Side-chain swaps in a minibinder against a UTRA domain protein

The target is a UTRA domain protein from Actinomycetes.

Target sequence: MAELVGLPTRLHIGGHTSDTRVLGTSRRPATAAERAALEIAEGAEVFDVRRLRYADGVPLSVDTAYFPAELVPDLLEQPLGGSLYELCQVRYGLQADSSTETIEVVSANPREAEWLDVPHRRPLLAITRVTRNTDGRPFEFSYDLFRADRVRLTATMTSAVAQESRGVDGKVERVVSRLAAHRRPDDTLLA

Starting binder sequence: MKKIEYVKIDLDFSSDDKEFTRNVALVAAALVAQELRKKDPELEEVIAEVKTSDGEIHRFAIELQ

Co-folded model of the target and the binder:
Amino acid sequence: MAELVGLPTRLHIGGHTSDTRVLGTSRRPATAAERAALEIAEGAEVFDVRRLRYADGVPLSVDTAYFPAELVPDLLEQPLGGSLYELCQVRYGLQADSSTETIEVVSANPREAEWLDVPHRRPLLAITRVTRNTDGRPFEFSYDLFRADRVRLTATMTSAVAQESRGVDGKVERVVSRLAAHRRPDDTLLA
Amino acid sequence: MKKIEYVKIDLDFSSDDKEFTRNVALVAAALVAQELRKKDPELEEVIAEVKTSDGEIHRFAIELQ
Repeated sequence: MAELVGLPTRLHIGGHTSDTRVLGTSRRPATAAERAALEIAEGAEVFDVRRLRYADGVPLSVDTAYFPAELVPDLLEQPLGGSLYELCQVRYGLQADSSTETIEVVSANPREAEWLDVPHRRPLLAITRVTRNTDGRPFEFSYDLFRADRVRLTATMTSAVAQESRGVDGKVERVVSRLAAHRRPDDTLLA
Repeated sequence: MKKIEYVKIDLDFSSDDKEFTRNVALVAAALVAQELRKKDPELEEVIAEVKTSDGEIHRFAIELQ
């Protein structure tokens, strides 16, 4: 059982003020990857919503969300600066019931670096997520890029034995962390 | 037996967008998990409890590949 040994990691993303800037939106035919993720037919369209999120005036993430246009027909006529999940629930009756997520490290391209105010090729954390409605239908495919260079991370470790069963009886979200596991086709199950 | 570490993380962040707050909490947990894996390549999973500044507790089981 590992003891804490000089691991002073505490994540401080400053403040409690957050802002959102809509960088762009479009309605277009879905790409093959978007069709696979959203389980929609060839020729189906998506809304593509890209937003820059801030904490205390500092750029924190670039979030790109794709929605089947059929499910959210007037999405781009709505205010897009708030919670898109809340908008989907209230206006379209789409409730986030489950999701699958992957986290990986990617390099900032020039546009991403400019938006996030980081050097070109700065490592970013990418969260890829597919979110499903209560009927099992995917309604959002998202790709969120986070900078981590303005944060301090502090962690307190406890013995695994002392924590393992009693401290985690609440809801625990399971996430797979895959370094460099860039959205390769996942049509093959191991085994 | 699966090698698991448990961590508690204080995150000085919250927002009106609950899903965004949760995503930032997940990023924090992932960063800690990656640092722990560097120190222990046999580590298979991190159970992270992230407390955000709105008082919410976010719990993740991060499987390390």

Every structure here is a model of the complex, and every binding outcome is a prediction drawn from it rather than a measurement.

Round 1 tries V7I on the starting binder, our first baseline, and the variant is predicted to bind about as before. In the binder's first strand, valine and isoleucine both rest against target M157, so the extra carbon finds no new partner. The baseline stays.

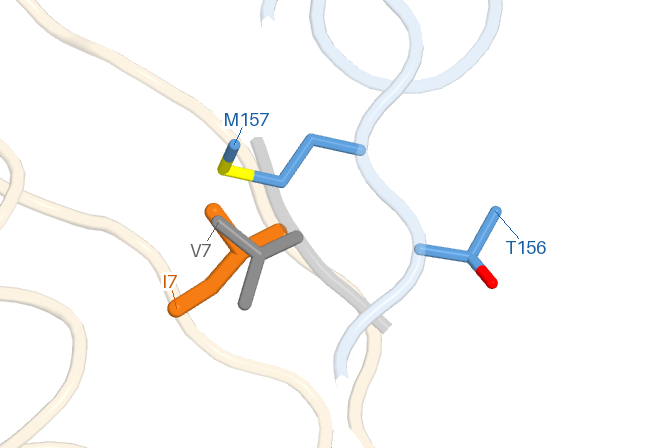
V7I beside target T156 and M157, with the old side chain in gray, the new one in orange and target residues in blue. The close-ups each come from a single predicted structure, whose polar contacts are dashed; only those that persist from model to model count as bonds in the text.

Round 2 is K8I+D17N, and predicted recognition of the target is poorer. In the baseline, binder K8 shares a backbone hydrogen bond with target T156, while binder loop residue D17 touches target S83 and forms a salt bridge with R53. Asparagine lacks the charge for that bridge, but the variant cannot be placed reliably, and neither swap can be blamed alone. Both are dropped.

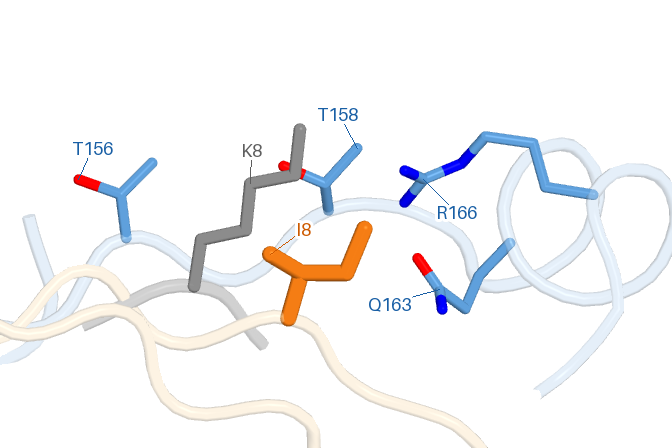
K8I near target T156, T158, Q163 and R166.

Round 3 compares E45L+Q65M with the baseline, and the prediction is roughly equivalent. Binder E45, in the second strand, gives up its salt bridge with target R174. At the binder's C-terminus, methionine keeps the backbone hydrogen bond to target S177 and leans on that residue instead of V176 and R178. The bridge looks dispensable here, but neither swap is kept.

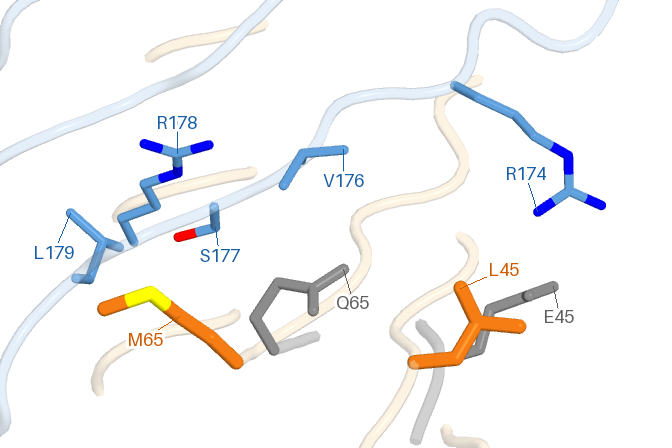
E45L+Q65M with target R174, V176, S177 and R178.

For round 4, I4V+E5L+N23L+L26A, the binding outlook is strongly negative. In the baseline's first strand, I4 grazes target A160 and E5 lies against M157. In its helix, N23 hydrogen bonds to target R129 and D144, and L26 sits among target I103, I127 and V175. Removing a polar partner for two charged residues while shrinking a hydrophobic anchor could well be costly, though no trustworthy pose emerges to confirm it. All four are discarded.

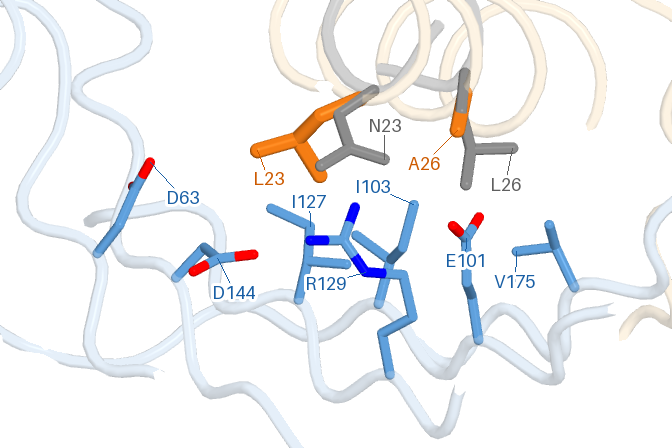
N23L+L26A amid target I103, I127, R129, D144 and V175.

Round 5 brings I9T+S14T, and the binder is predicted to hold the target more tightly. Binder position 9, in the first strand, only skims target T154 and A155 before and after, and loop position 14 has no lasting partner either way. Elsewhere, binder E63 loses its salt bridge with target R174. The contacts do not explain the gain, but this becomes the baseline.

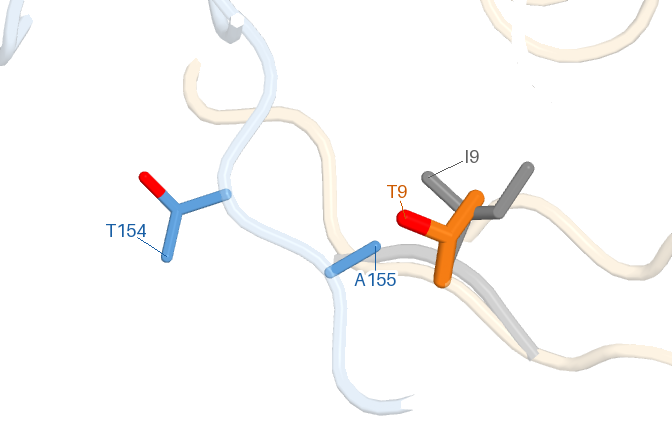
I9T near target T154 and A155, with the old binder overlaid on the new pose.

In round 6, E19Q, predicted recognition improves. This binder helix position stays against target Y85 but loses a salt bridge with R129, while binder E35 picks up target L7. Perhaps a neutral amide is cheaper to take out of water than a carboxylate, since a salt bridge does not always repay that cost. Q19 is carried forward.

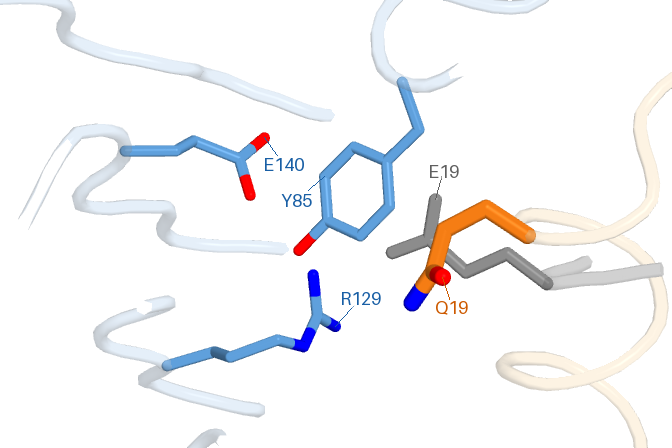
E19Q with target Y85, R129 and E140.

Round 7 sets L26F against the baseline, and the prediction is far worse. The ring meets the same target residues as the leucine, I103, I127 and V175, and binder L36 gains a contact with target V5. The bulkier side chain may fit awkwardly in this version of the binder, although the contacts show no clear cause. Leucine stays.

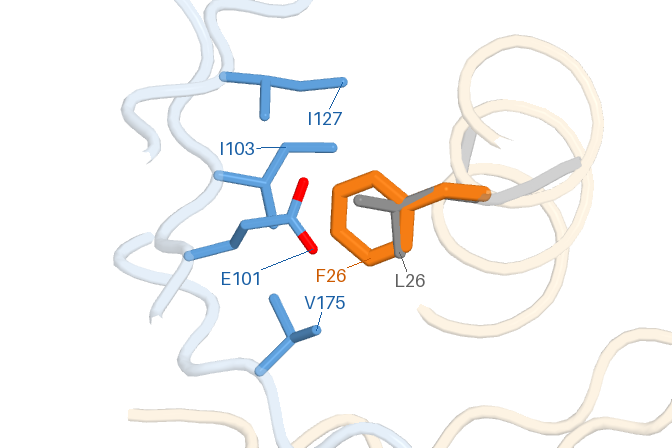
L26F among target E101, I103, I127 and V175.

For round 8, Q34D+I62V, the binding outlook is positive. In the binder helix, Q34 only brushes target L179, whereas aspartate settles against it and pairs with the positive charge of R183. In the binder's third strand, the smaller V62 makes firmer contact with target V175. Binder L26 also trades target I103 for E101, suggesting a small shift in how the helix sits. Either swap could be responsible, and both join the baseline.

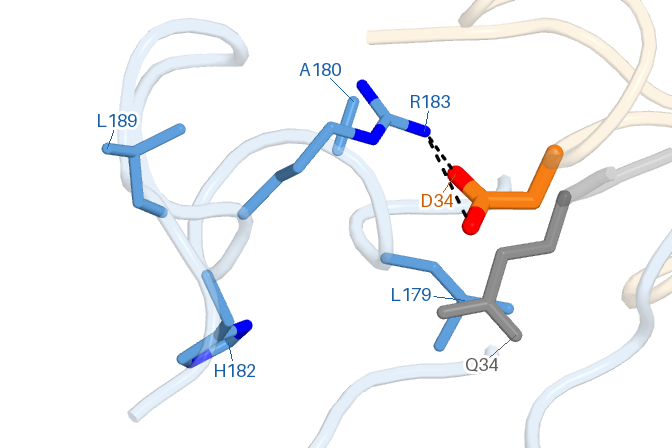
Q34D near target L179, H182 and R183.

Round 9 tries L26F on this new baseline, and the variant is predicted to bind about as before. Phenylalanine keeps target E101, I127 and V175 and adds I103. Binder F60 gains target V175, while binder F13 loses target L60. The swaps from round 8 apparently make the ring tolerable, but it is not adopted.

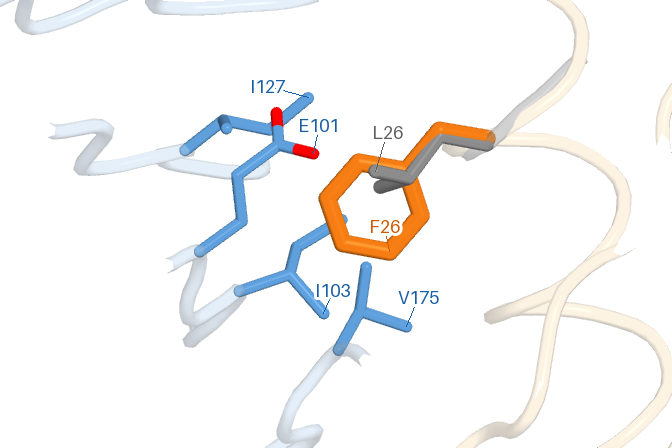
L26F with target E101, I103, I127 and V175.

In round 10, L26F+L31M+E35D+H58F, predicted recognition is better than the baseline's. Along the binder helix, F26 again adds target I103, flexible M31 keeps leucine's contacts with target L125 and V151, and the shorter D35 lets go of target L4 and L7. Binder position 58, in the third strand, has no consistent target partner as either residue. This round cannot divide the credit, and all four are carried forward.

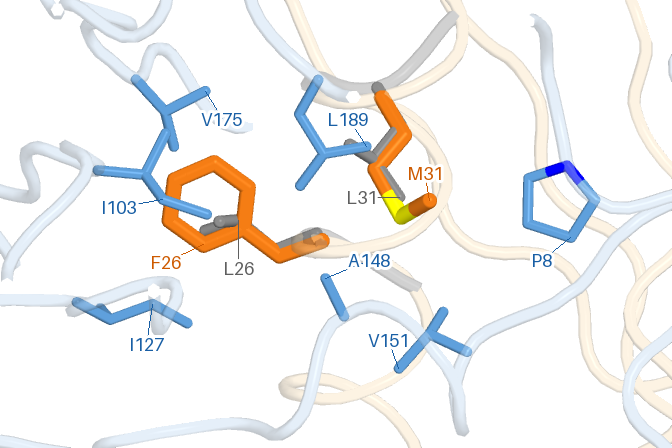
L26F+L31M with target I103, I127, A148, V151 and V175.

Round 11 compares K8V with the baseline, and the prediction is worse. The backbone hydrogen bond to target T156 survives. Further away, binder V27 loses target I127 and binder N23 gains a hydrogen bond to target D144. These contacts leave the cause unclear, though lysine's length or charge may matter. K8 is retained.

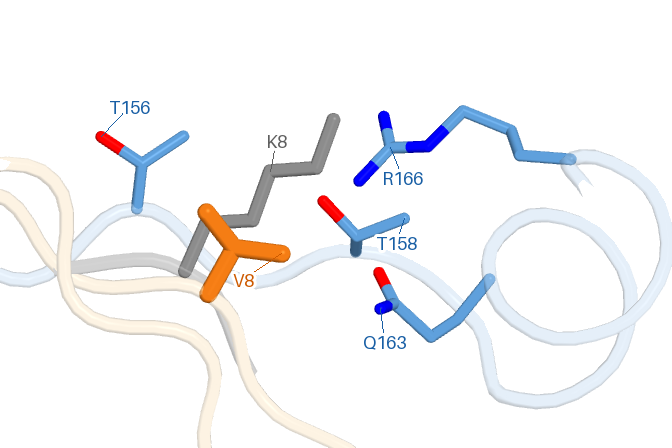
K8V near target T156, T158, Q163 and R166.

For round 12, T14D+V32F, the binding outlook is neutral. Binder position 14 loses a faint contact with target H16. In the helix, F32 reaches target A155, T156 and M157 in place of L153, and the binder's first strand adds backbone hydrogen bonds to target T158, S159 and V161. Extra contacts evidently need not improve the prediction, and the baseline stands.

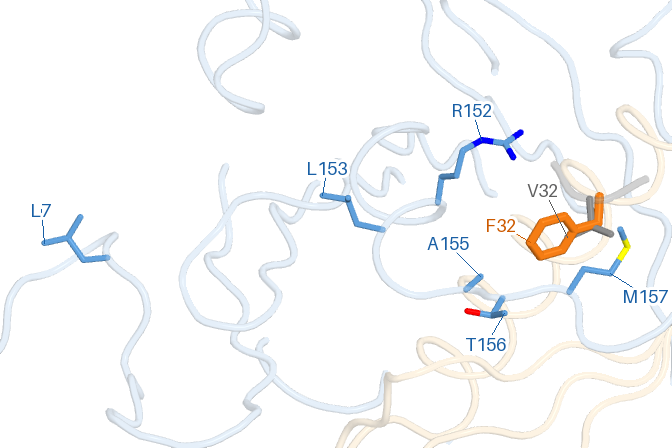
V32F with target L153, A155, T156 and M157.

With Y6E+K8S in round 13, the binder is predicted to hold the target more loosely. Binder Y6 spreads across target Q163, E164 and G167, and glutamate exchanges that broad contact for a salt bridge with target R166. Binder S8 loses the backbone hydrogen bond to target T156. The first strand probably sits less well, though the two effects cannot be separated. Neither swap is kept.

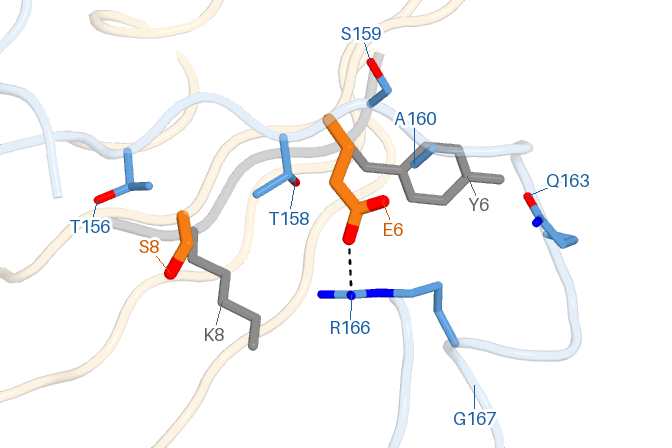
Y6E+K8S near target T156, Q163, R166 and G167.

In round 14, the reversal F26L, predicted recognition is far poorer. Leucine still meets target E101, I127 and V175 but no longer reaches I103. This isolates the ring's value in the present baseline, which keeps it. One reading fits rounds 7 and 9 too: the ring is a burden when leucine already reaches I103, and otherwise ranges from tolerable to important, depending on the surrounding swaps.

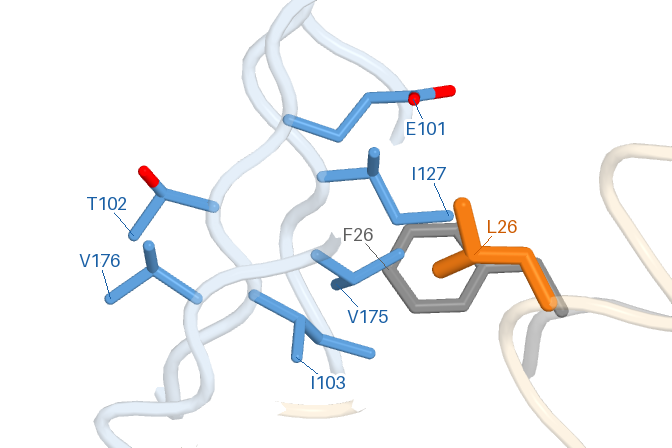
F26L among target E101, I103, I127 and V175.

Round 15 sets Q65L against the baseline, and the prediction is far worse. Leucine preserves the contact with target V176 and the backbone bond to S177, but loses glutamine's hydrogen bond to R178, and binder V27 loses target I127. The missing hydrogen bond is a plausible cause. Methionine was tolerated in round 3, but alongside E45L and in a baseline without that bond. Q65 stays.

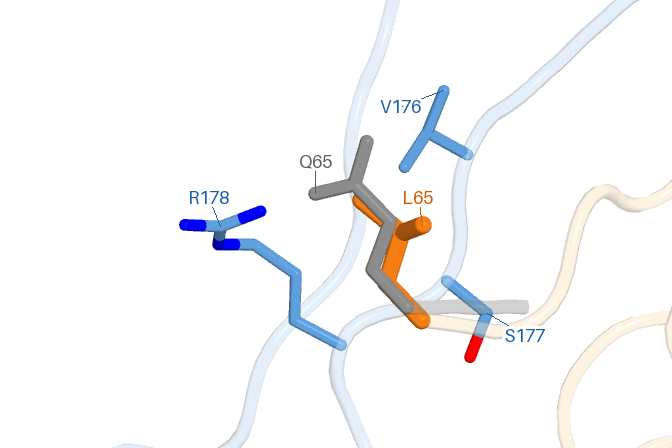
Q65L beside target V176, S177 and R178.

The best design overall comes from round 10 and carries I9T+S14T+E19Q+L26F+L31M+Q34D+E35D+H58F+I62V. It is predicted to bind far better than the start, and its interface is modeled with confidence.

Final binder sequence: MKKIEYVKTDLDFTSDDKQFTRNVAFVAAAMVADDLRKKDPELEEVIAEVKTSDGEIFRFAVELQ

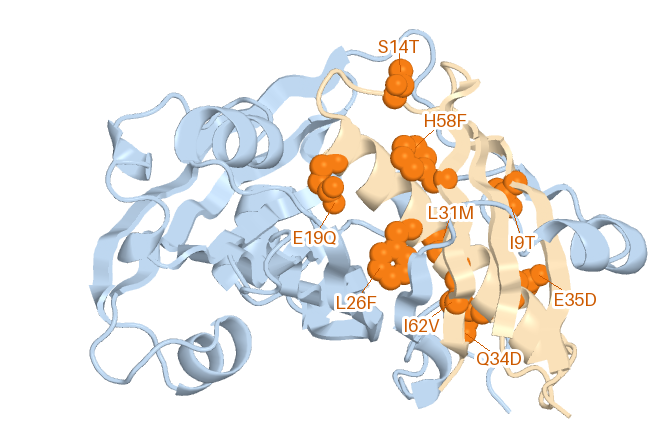
The whole final complex, with the target in pale blue, the binder in pale orange and side chains that differ from the start as orange spheres.

Against this target, the predictions favor a helix with a hydrophobic face: binder F20, V24 and V27 around target F146, M31 against target L125 and V151, and F26 against target I103, I127 and V175. Position 26 has to be judged in context, since phenylalanine pays off only alongside the other swaps. Polar binder residues border that face, with D17 at target R53, a neutral Q19 at Y85, N23 at R129 and D34 at L179, although the bridge to target R183 is absent from the final model.

The models also favor backbone pairing through two strands, from binder K8 to target T156 and from binder R59, A61, E63 and Q65 to target E173, V175 and S177. Side chains still count there, with lysine preferred at 8, glutamine at 65 and, less certainly, an aromatic ring at 6. The predictions argue against branched hydrophobic residues at 8 or 65, against stripping polarity from 23 together with bulk from 26, and against assuming that an extra salt bridge or contact will help.